A phenylalanine, the first of an adjacent pair, stood out beside a flat stretch of alanines and glycines on the target, a GntR C-terminal domain-containing protein from Ralstonia. The binder was a helical minibinder of 73 residues. All structures and binding effects described here were inferred by computation, and none was observed experimentally.

Target sequence: MQKFTRGKHLSPSPGGGARRQRRLPDHRSARDVRHDVRAAAGGAAAGAGAAALLEPAYRLDACAIERLRAAEHHLLAGGIETDTADQLHDRGVRFHESLVEASGNAFFIDTIRRVNRVRRLLSYRSMQHRERYPEHARQHLHILDLLARERNEAASDMMRAHLRHTLDAITNIASILEP

Starting binder: EEEEEEEEELLIAFLEFLFEIYEEFRKSNPSEKSQKVFRSDMREEMARYIKKLGKRSSGEEVEYFIRRYRRIR

Here is the predicted structure of the unmutated complex.
């Protein structure tokens, strides 16, 4: 019996066969993993969005606030019904990124853009909840009202809650509509 | 199965992405208040995703991310 040269012979099956069997038999699909990844990206976006509003140099001037308000009022005045799913998604991304850009902090600006790119890559636009866009627009307007009053801590809390809620809602529809 | 391996690989890739963001955060200098908020949110997200990986993977990969998680602050 040779013993000191057979250690490699006793190695586990190729490529982690044990890892392939370590799961409970719930057999999650690729859709489930993409859902988890979208939710995690949403959490990172919520963190960047909230934190950025607390930067001491944060500045969103009155002209920018009014432009952002006008975009939300367009949606509430019928734009939610007439815009494509891509347009609605892009408007939400532009709103969030515009608010973070006002922080002047390159890290937060880069982070929310990177996370949003990951979310777009992993999302299918047919999965959007149009019925939730009026609430999203009103939340956007509420955040803008807080920023106009320089209530940045309250705006930060609301931004975090808004991003987490918005992304969870999109994720739930994705599970239903993506067979 | 091939689909389950793809799912695990995607989850691992996203955890690497989150850790990359956090490493870049550590090199940045946002305000103390912004740092506390971002650190808390990102650490919660990383911990949540490590838990999800543990439901799909061997202990080796989970332990790797747990050790990384403990080393970051």
């Amino acid at each position: 019996m040779q013993k000191f040269t057979r250690g490699k012979h006793l190695s586990p099956s190729p490529g982690g066969g044990a890892r392939r069997q370590r799961r409970l038999p719930d057999h999650r699909s690729a859709r489930d993993v993409r859902h988890d990844v979208r939710a995690a990206a949403g959490g990172a976006a919520a963190g960047a969005g909230a934190a950025a509003l607390l930067e001491p140099a944060y500045r969103l001037d009155a002209c920018a606030i009014e432009r952002l308000r006008a975009a939300e009022h367009h949606l509430l005045a019928g734009g939610i019904e007439t815009d494509t799913a891509d347009q609605l998604h892009d408007r939400g991304v532009r709103f969030h990124e515009s608010l973070v850009e006002a922080s002047g902090n390159a890290f937060f600006i880069d982070t929310i853009r990177r996370v949003n790119r990951v979310r777009r890559l992993l999302s299918y636009r047919s999965m959007q909840h149009r019925e939730r866009y009026p609430e999203h627009a009103r939340q956007h307007l509420h955040i803008l009202d807080l920023l106009a009053r320089e209530r940045n801590e309250a705006a930060s809390d609301m931004m975090r809650a808004h991003l987490r809620h918005t992304l969870d809602a999109i994720t739930n529809i994705a599970s239903i509509l993506e067979p | 199965e091939e689909e389950e391996e793809e799912e695990e690989e995607l989850l691992i890739a996203f955890l690497e992405f989150l850790f990359e963001i956090y490493e870049e955060f550590r090199k940045s200098n946002p305000s103390e208040k912004s740092q506390k908020v971002f650190r808390s949110d990102m650490r919660e997200e990383m911990a949540r995703y490590i838990k999800k990986l543990g439901k799909r993977s061997s202990g080796e990969e989970v332990e790797y991310f747990i050790r990384r998680y403990r080393r970051i602050r």

In the starting model, the binder's first helix laid Phe14 against target Val37, Ala40 and Ala41, and Phe17 against target Arg114, Val115 and Val118. The end of that helix and the following loop wrapped around the target's aromatic pair, Phe107 and Phe108. The second helix followed the flat stretch, with salt bridges along its edges, while the third lay outside the interface. Every replacement below was made in the binder, on the running best, which was initially the starting design.

In round 1, Phe17Ile with Glu45Arg was predicted to be strongly deleterious. The isoleucine left the patch formed by target Arg114, Val115 and Val118 and met target Arg38 in a shifted pose. On the second helix, Arg45 exchanged packing against target Ala40 and Gly43 for a salt bridge to Asp168, close to the like charge of Arg164. Lost aromatic packing was a plausible cause, but the two effects could not be separated, and neither replacement was kept.

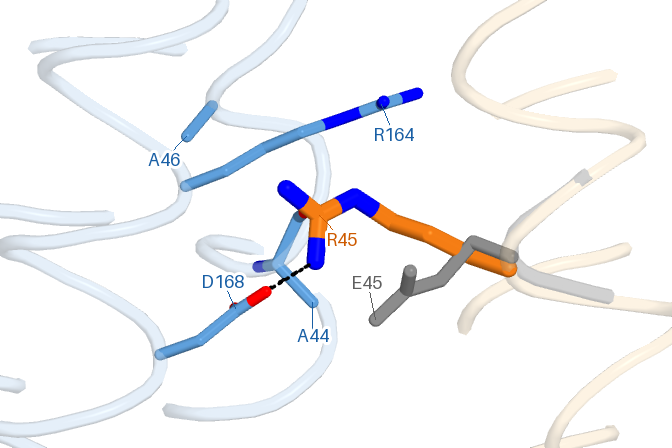
Glu45Arg near target Ala44, Ala46, Arg164 and Asp168, with the old binder laid onto the new pose, the old side chain gray, the new one orange and target residues blue. Each close-up shows one of several predicted models, with close polar atoms joined by dashes; some don't hold up in repeat predictions, and the text doesn't count them.

Round 2 paired Glu4His with Glu7Met, early in the first helix, and scored far below the running best. Position 4 went from having no stable partner to grazing target Arg28. Glu7 had hydrogen-bonded to the backbone of target Ser29 and Ala30, whereas methionine offered only packing against Ala30, Val33 and Arg34. A carboxylate suits the exposed backbone amides at the start of a helix, so losing it may have mattered.

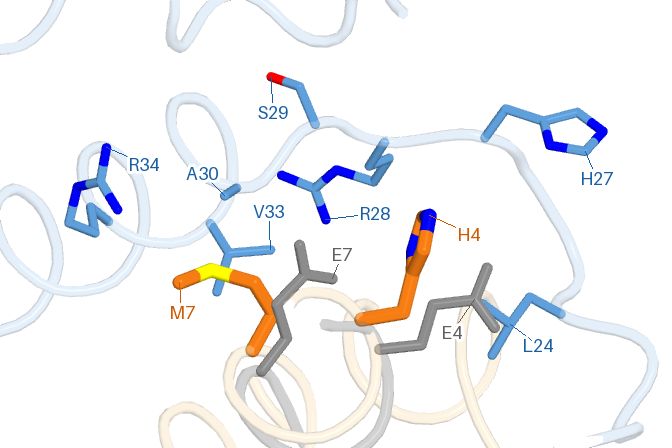
Glu7Met and Glu4His with target Leu24, His27, Arg28, Ser29, Ala30, Val33 and Arg34.

Gly54Leu and Glu60Arg, in round 3, were together predicted to be neutral. Position 54, late in the second helix, lost a faint contact with target Arg23, and position 60, in the third, held no lasting contact with either charge. Both seemed peripheral to the interface, and the running best stayed unchanged.

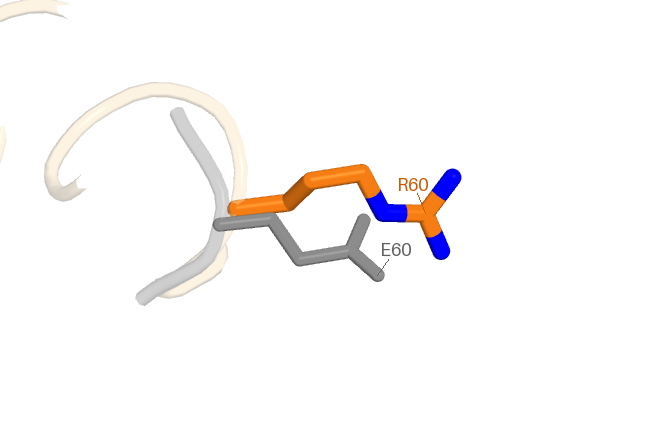
Glu60Arg, with the old binder laid onto the new pose and no target residue near enough to draw.

Round 4 tested Lys33Glu alone, which was predicted to destabilize the complex severely. At the start of the second helix, Lys33 had rested on target Leu54 and formed a salt bridge with target Glu153. The variant could not be placed reliably, so its contacts were unknown, but repulsion between the two glutamates was a reasonable inference.

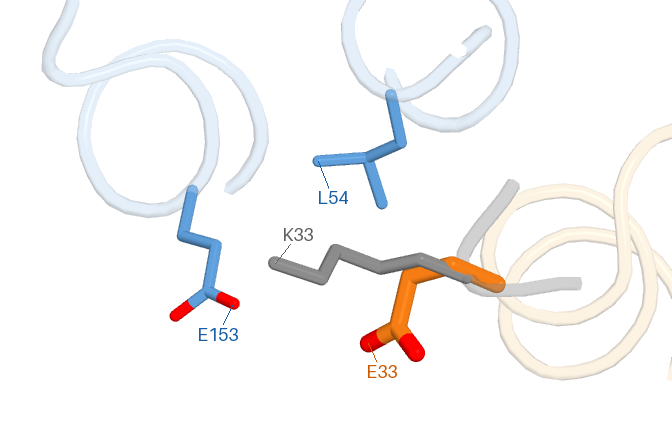
Lys33Glu beside target Leu54 and Glu153.

The round 5 variant, Glu7Thr with Glu24Gln, scored below the running best. The short threonine lost the backbone hydrogen bonds to target Ser29 and Ala30, along with the packing there. At the other end of the first helix, Gln24 still lay against target Phe107 but lacked the salt bridge to target Arg114. Either polar loss could have contributed, and the pair was discarded.

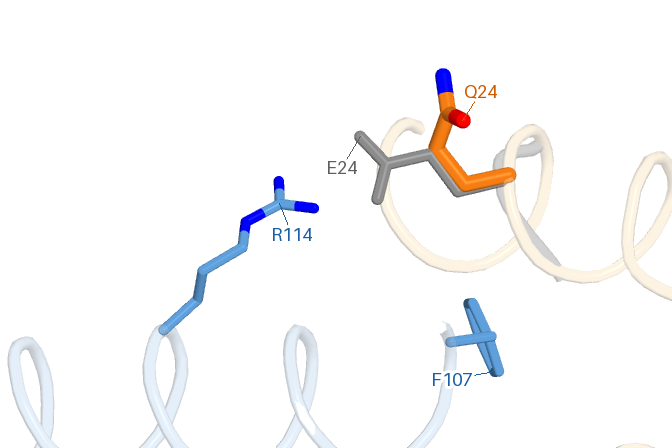
Glu24Gln with target Phe107 and Arg114, the old binder superimposed on the new pose.

For round 6, Glu3Met and Glu4Pro were predicted to be harmful in combination. Neither glutamate had engaged the target consistently, and afterwards Met3 only brushed target Arg22 while Pro4 remained unengaged. The contacts did not explain the result, although proline may have disturbed the beginning of the helix.

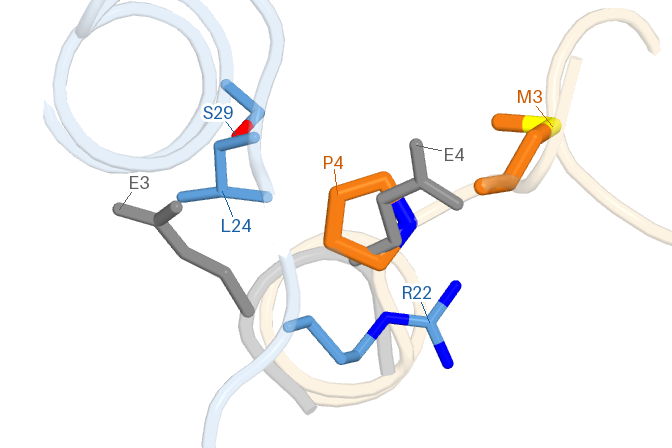
Glu3Met and Glu4Pro near target Arg22, Leu24 and Ser29, the old binder laid onto the new pose.

Round 7 introduced Lys55Arg and Glu61Asp and was predicted to be deleterious. The backbone of Lys55, at the end of the second helix, had hydrogen-bonded to target Arg23, and this bond was absent with arginine. Asp61, in the third helix, gained only glancing contact with target His9 and Leu10. Both replacements preserved charge, yet the pose moved, and the cause of the decline remained uncertain.

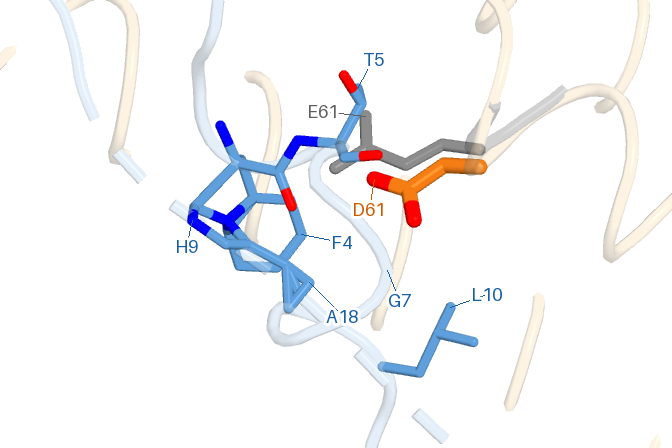
Glu61Asp with target Phe4, Thr5, Gly7, His9, Leu10 and Ala18, the old binder overlaid on the new pose.

Ile21Gln, the sole replacement in round 8, scored far below the running best. Ile21, on the first helix, had made only light contact with target Phe107, Thr111, Arg114 and Val115, yet with glutamine no dependable binding arrangement emerged. The isoleucine probably completed a hydrophobic surface or supported the binder's own fold, and a polar amide would suit neither role.

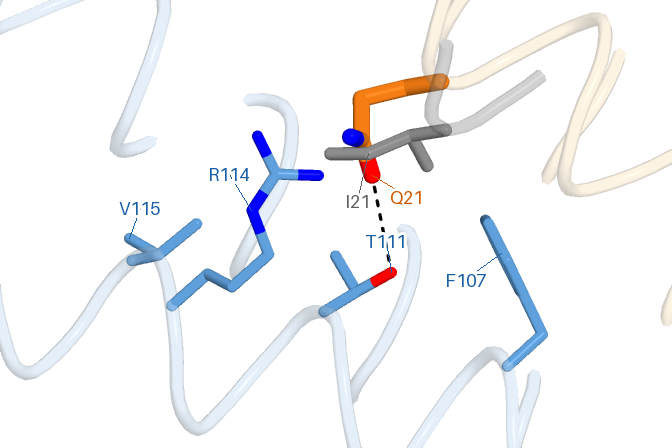
Ile21Gln among target Phe107, Thr111, Arg114 and Val115.

In round 9, Ser34Lys with Ser57Glu was predicted to be very harmful. Ser34, on the second helix, had fitted against target Ala51 and Phe108, hydrogen-bonding to the Ala51 backbone and to Glu55. Ser57, in a loop, had merely skimmed target Arg23. The variant had no trustworthy placement. Crowding by the long lysine seemed the likelier cause, though it was not tested alone.

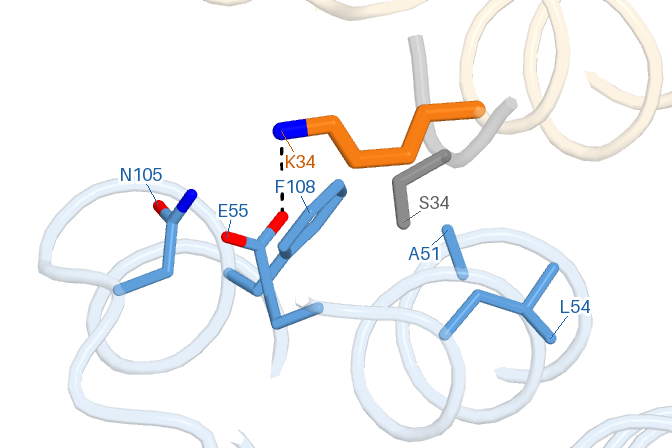
Ser34Lys with target Ala51, Leu54, Glu55, Asn105 and Phe108.

Lys33Met followed in round 10 and was predicted to destabilize the complex greatly. Methionine preserved the packing against target Leu54 but could not form the salt bridge to target Glu153. Taken with Lys33Glu, this suggested that the position needed its positive charge, since an uncharged chain of similar length was not enough.

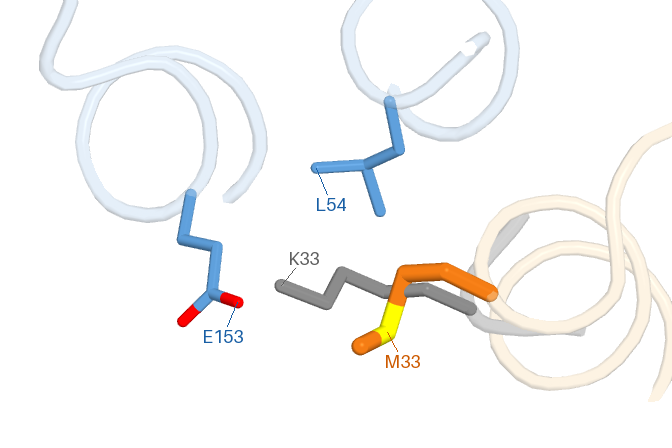
Lys33Met beside target Leu54 and Glu153.

Round 11 combined Glu24Arg with Pro30Val and scored above the running best. Arg24 stayed against target Phe107 and traded the salt bridge with target Arg114 for one with Asp110, although Arg114 was now a nearby like charge. In the loop, Pro30 had touched only target Phe108, whereas Val30 reached both Phe107 and Phe108. The pose adjusted, and binder Tyr49 gained a hydrogen bond to the backbone of target Ala40. The new ion pair, the fuller cover of the rings or both may have helped. Both replacements were carried forward.

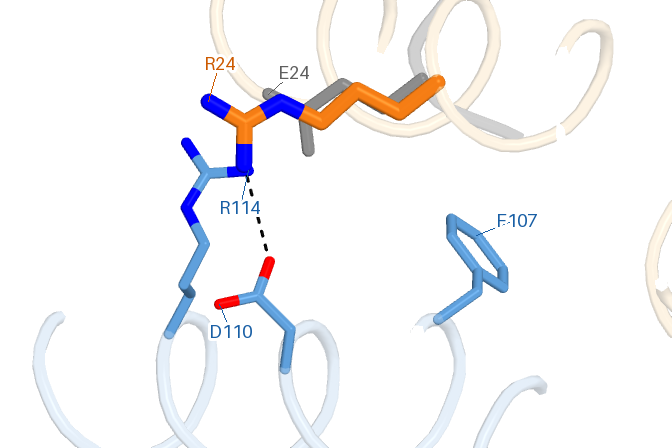
Glu24Arg with target Phe107, Asp110 and Arg114.

On that background, round 12 tried Phe25Glu and Glu45His, which were predicted to be harmless overall. Glu25 leaned on target Phe107 as the phenylalanine had, and His45 retained the contact with target Gly43, while binder Phe38 slipped off target Ala51. Neither replaced position appeared to demand its original chemistry, but the pair offered no gain and was not kept.

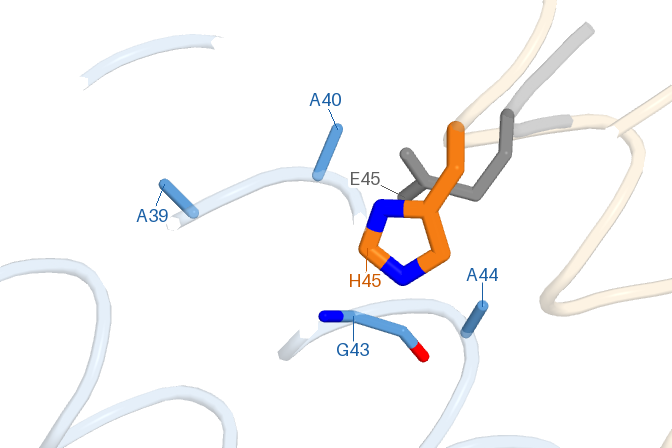
Glu45His over target Ala39, Ala40, Gly43 and Ala44.

With Glu3Leu and Val30Leu, round 13 scored below the running best. In the current pose Glu3 had hydrogen-bonded to the backbone of target Ala30, whereas Leu3 only grazed target Arg28 and Ser29. Leu30 met the same two target phenylalanines as valine, so its extra bulk found no new partner. The lost bond or a poorer fit in the loop could have been responsible.

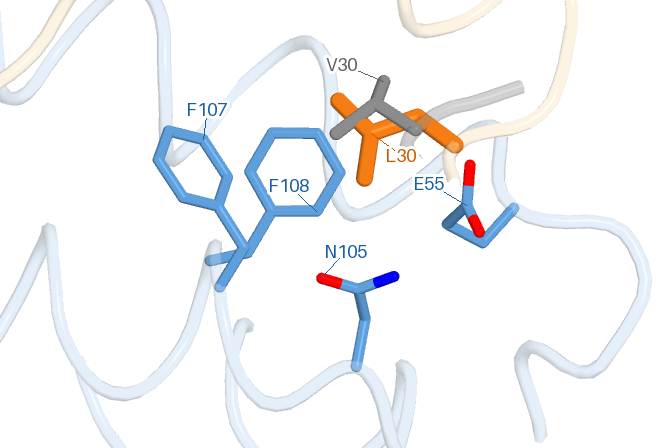
Val30Leu with target Glu55, Asn105, Phe107 and Phe108.

Round 14 brought Tyr49Lys and Ser57Glu, a combination predicted to be neutral. Tyr49, on the second helix, had packed against target Asp36 and Ala40 and hydrogen-bonded to their backbones. Lysine did neither, and position 57 stayed unengaged. Binder Lys52 also lost its salt bridge to target Asp36, but binder Asn29 gained a backbone hydrogen bond to target Asn105, which perhaps compensated. The variant was not kept, although its tolerance of Ser57Glu pointed further toward Ser34Lys as the problem in round 9.

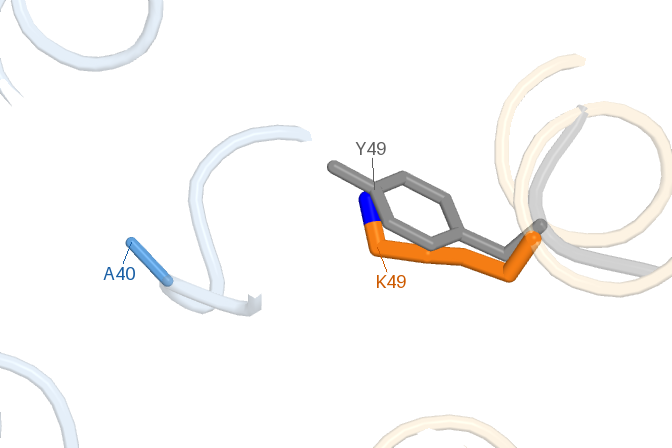
Tyr49Lys near target Ala40, the old binder laid onto the new pose.

Ser34Met and Glu45Asp, in round 15, were predicted to be strongly deleterious together. Ser34 had hydrogen-bonded to target Ala51 and Glu55, while Glu45 had simply rested on target Gly43. The variant's position on the target was too uncertain to assign contacts. This resembled round 9 and fitted a need for a small polar residue at position 34, though aspartate, a poor helix former, may have added to the cost.

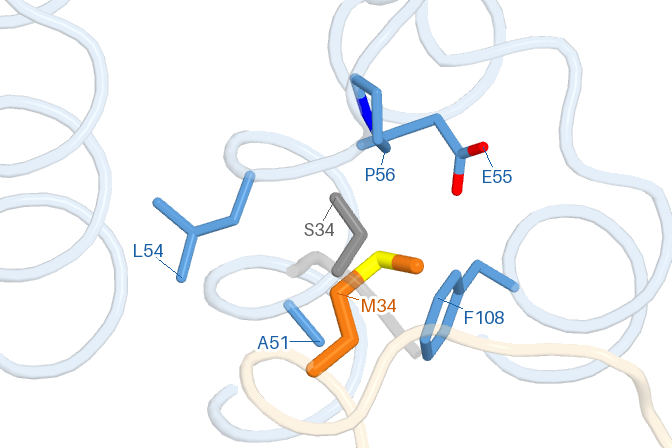
Ser34Met with target Ala51, Leu54, Glu55, Pro56 and Phe108.

In round 16, Leu10Ala with Ser31Asp was predicted to destabilize the complex. Shortening binder Leu10 removed its contact with target Val33. In the loop, Asp31 kept the backbone hydrogen bond to target Glu55 and the packing against Pro56, but a negative charge beside Glu55 took the place of serine's side-chain hydrogen bond. Binder Phe17 and Tyr49 also lost some contacts as the pose moved, so the cost was possibly spread over several sites.

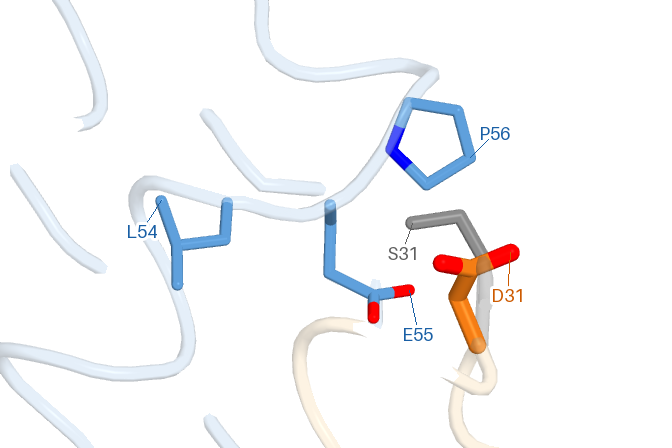
Ser31Asp beside target Leu54, Glu55 and Pro56.

Phe17Arg with Ser31Tyr, in round 17, scored far below the running best, and no reliable model of the complex resulted. In the earlier pose, arginine would have brought a positive charge to target Val115 and Val118, next to Arg114. Tyrosine would have put a large ring where serine had bonded to target Glu55. Either mismatch might have been sufficient.

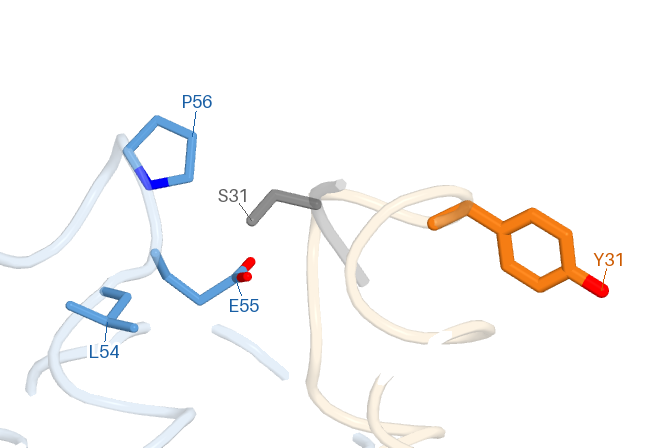
Ser31Tyr with target Leu54, Glu55 and Pro56, the variant laid onto the earlier design's pose.

Round 18 made the single replacement Leu11Arg, which was predicted to be beneficial. Leu11, on the first helix, had scarcely reached target Val33, whereas arginine packed against it, presumably through its long aliphatic stem. In the adjusted pose, binder Phe14 gained contact with target Val118 and binder Glu45 with target Ala40. Against this, binder Leu10 left target Val33, binder Tyr49 lost its bond to the Ala40 backbone, and binder Arg48 approached the like charge of target Arg164. The benefit may therefore have come from reseating the helices as much as from the new contact. The replacement was kept.

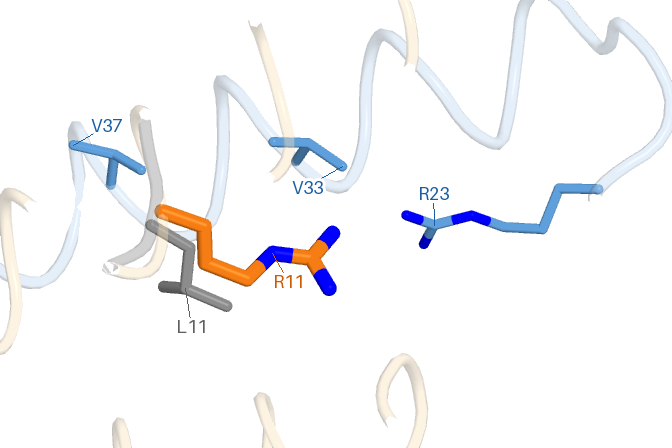
Leu11Arg with target Arg23, Val33 and Val37.

The best design overall was that of round 18, carrying Leu11Arg, Glu24Arg and Pro30Val. It scored far above the starting design, and its interface was predicted with confidence.

Final binder: EEEEEEEEELRIAFLEFLFEIYERFRKSNVSEKSQKVFRSDMREEMARYIKKLGKRSSGEEVEYFIRRYRRIR

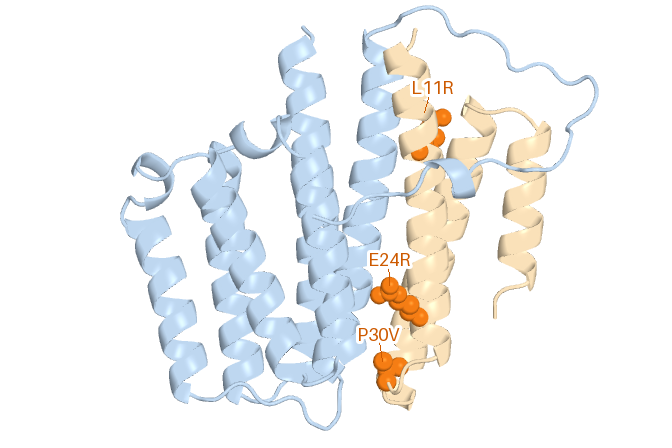
The whole final complex, with the target pale blue, the binder pale orange and the side chains changed by Leu11Arg, Glu24Arg and Pro30Val as orange spheres.

For this target, the predictions favored a binder with a hydrophobic center. Binder Phe14 and Phe17 covered target valines and alanines, Ile21 met target Thr111, and Phe38 joined the flat stretch to target Phe107 and Phe108. Of these, only Ile21 was tested alone, and Phe14 and Phe38 were never replaced. Around the target's aromatic pair, binder Val30 and Arg24 were favored jointly, with the arginine bridging to target Asp110. Arginine was also preferred to leucine at binder position 11, against target Val33.

At the edges, the predictions favored a positive charge at binder position 33, facing target Glu153. Less directly, they supported small hydrogen-bonding serines at 31 and 34 beside target Glu55, and glutamates at 3 and 7 near target Ala30. Binder positions 25, 45, 49, 54, 57 and 60 each accepted a replacement within a neutral pair. The predictions disfavored variants that removed the ring at 17, made 21 polar, neutralized or reversed the charge at 33, put an acid or a large ring at 31, or enlarged the side chain at 34.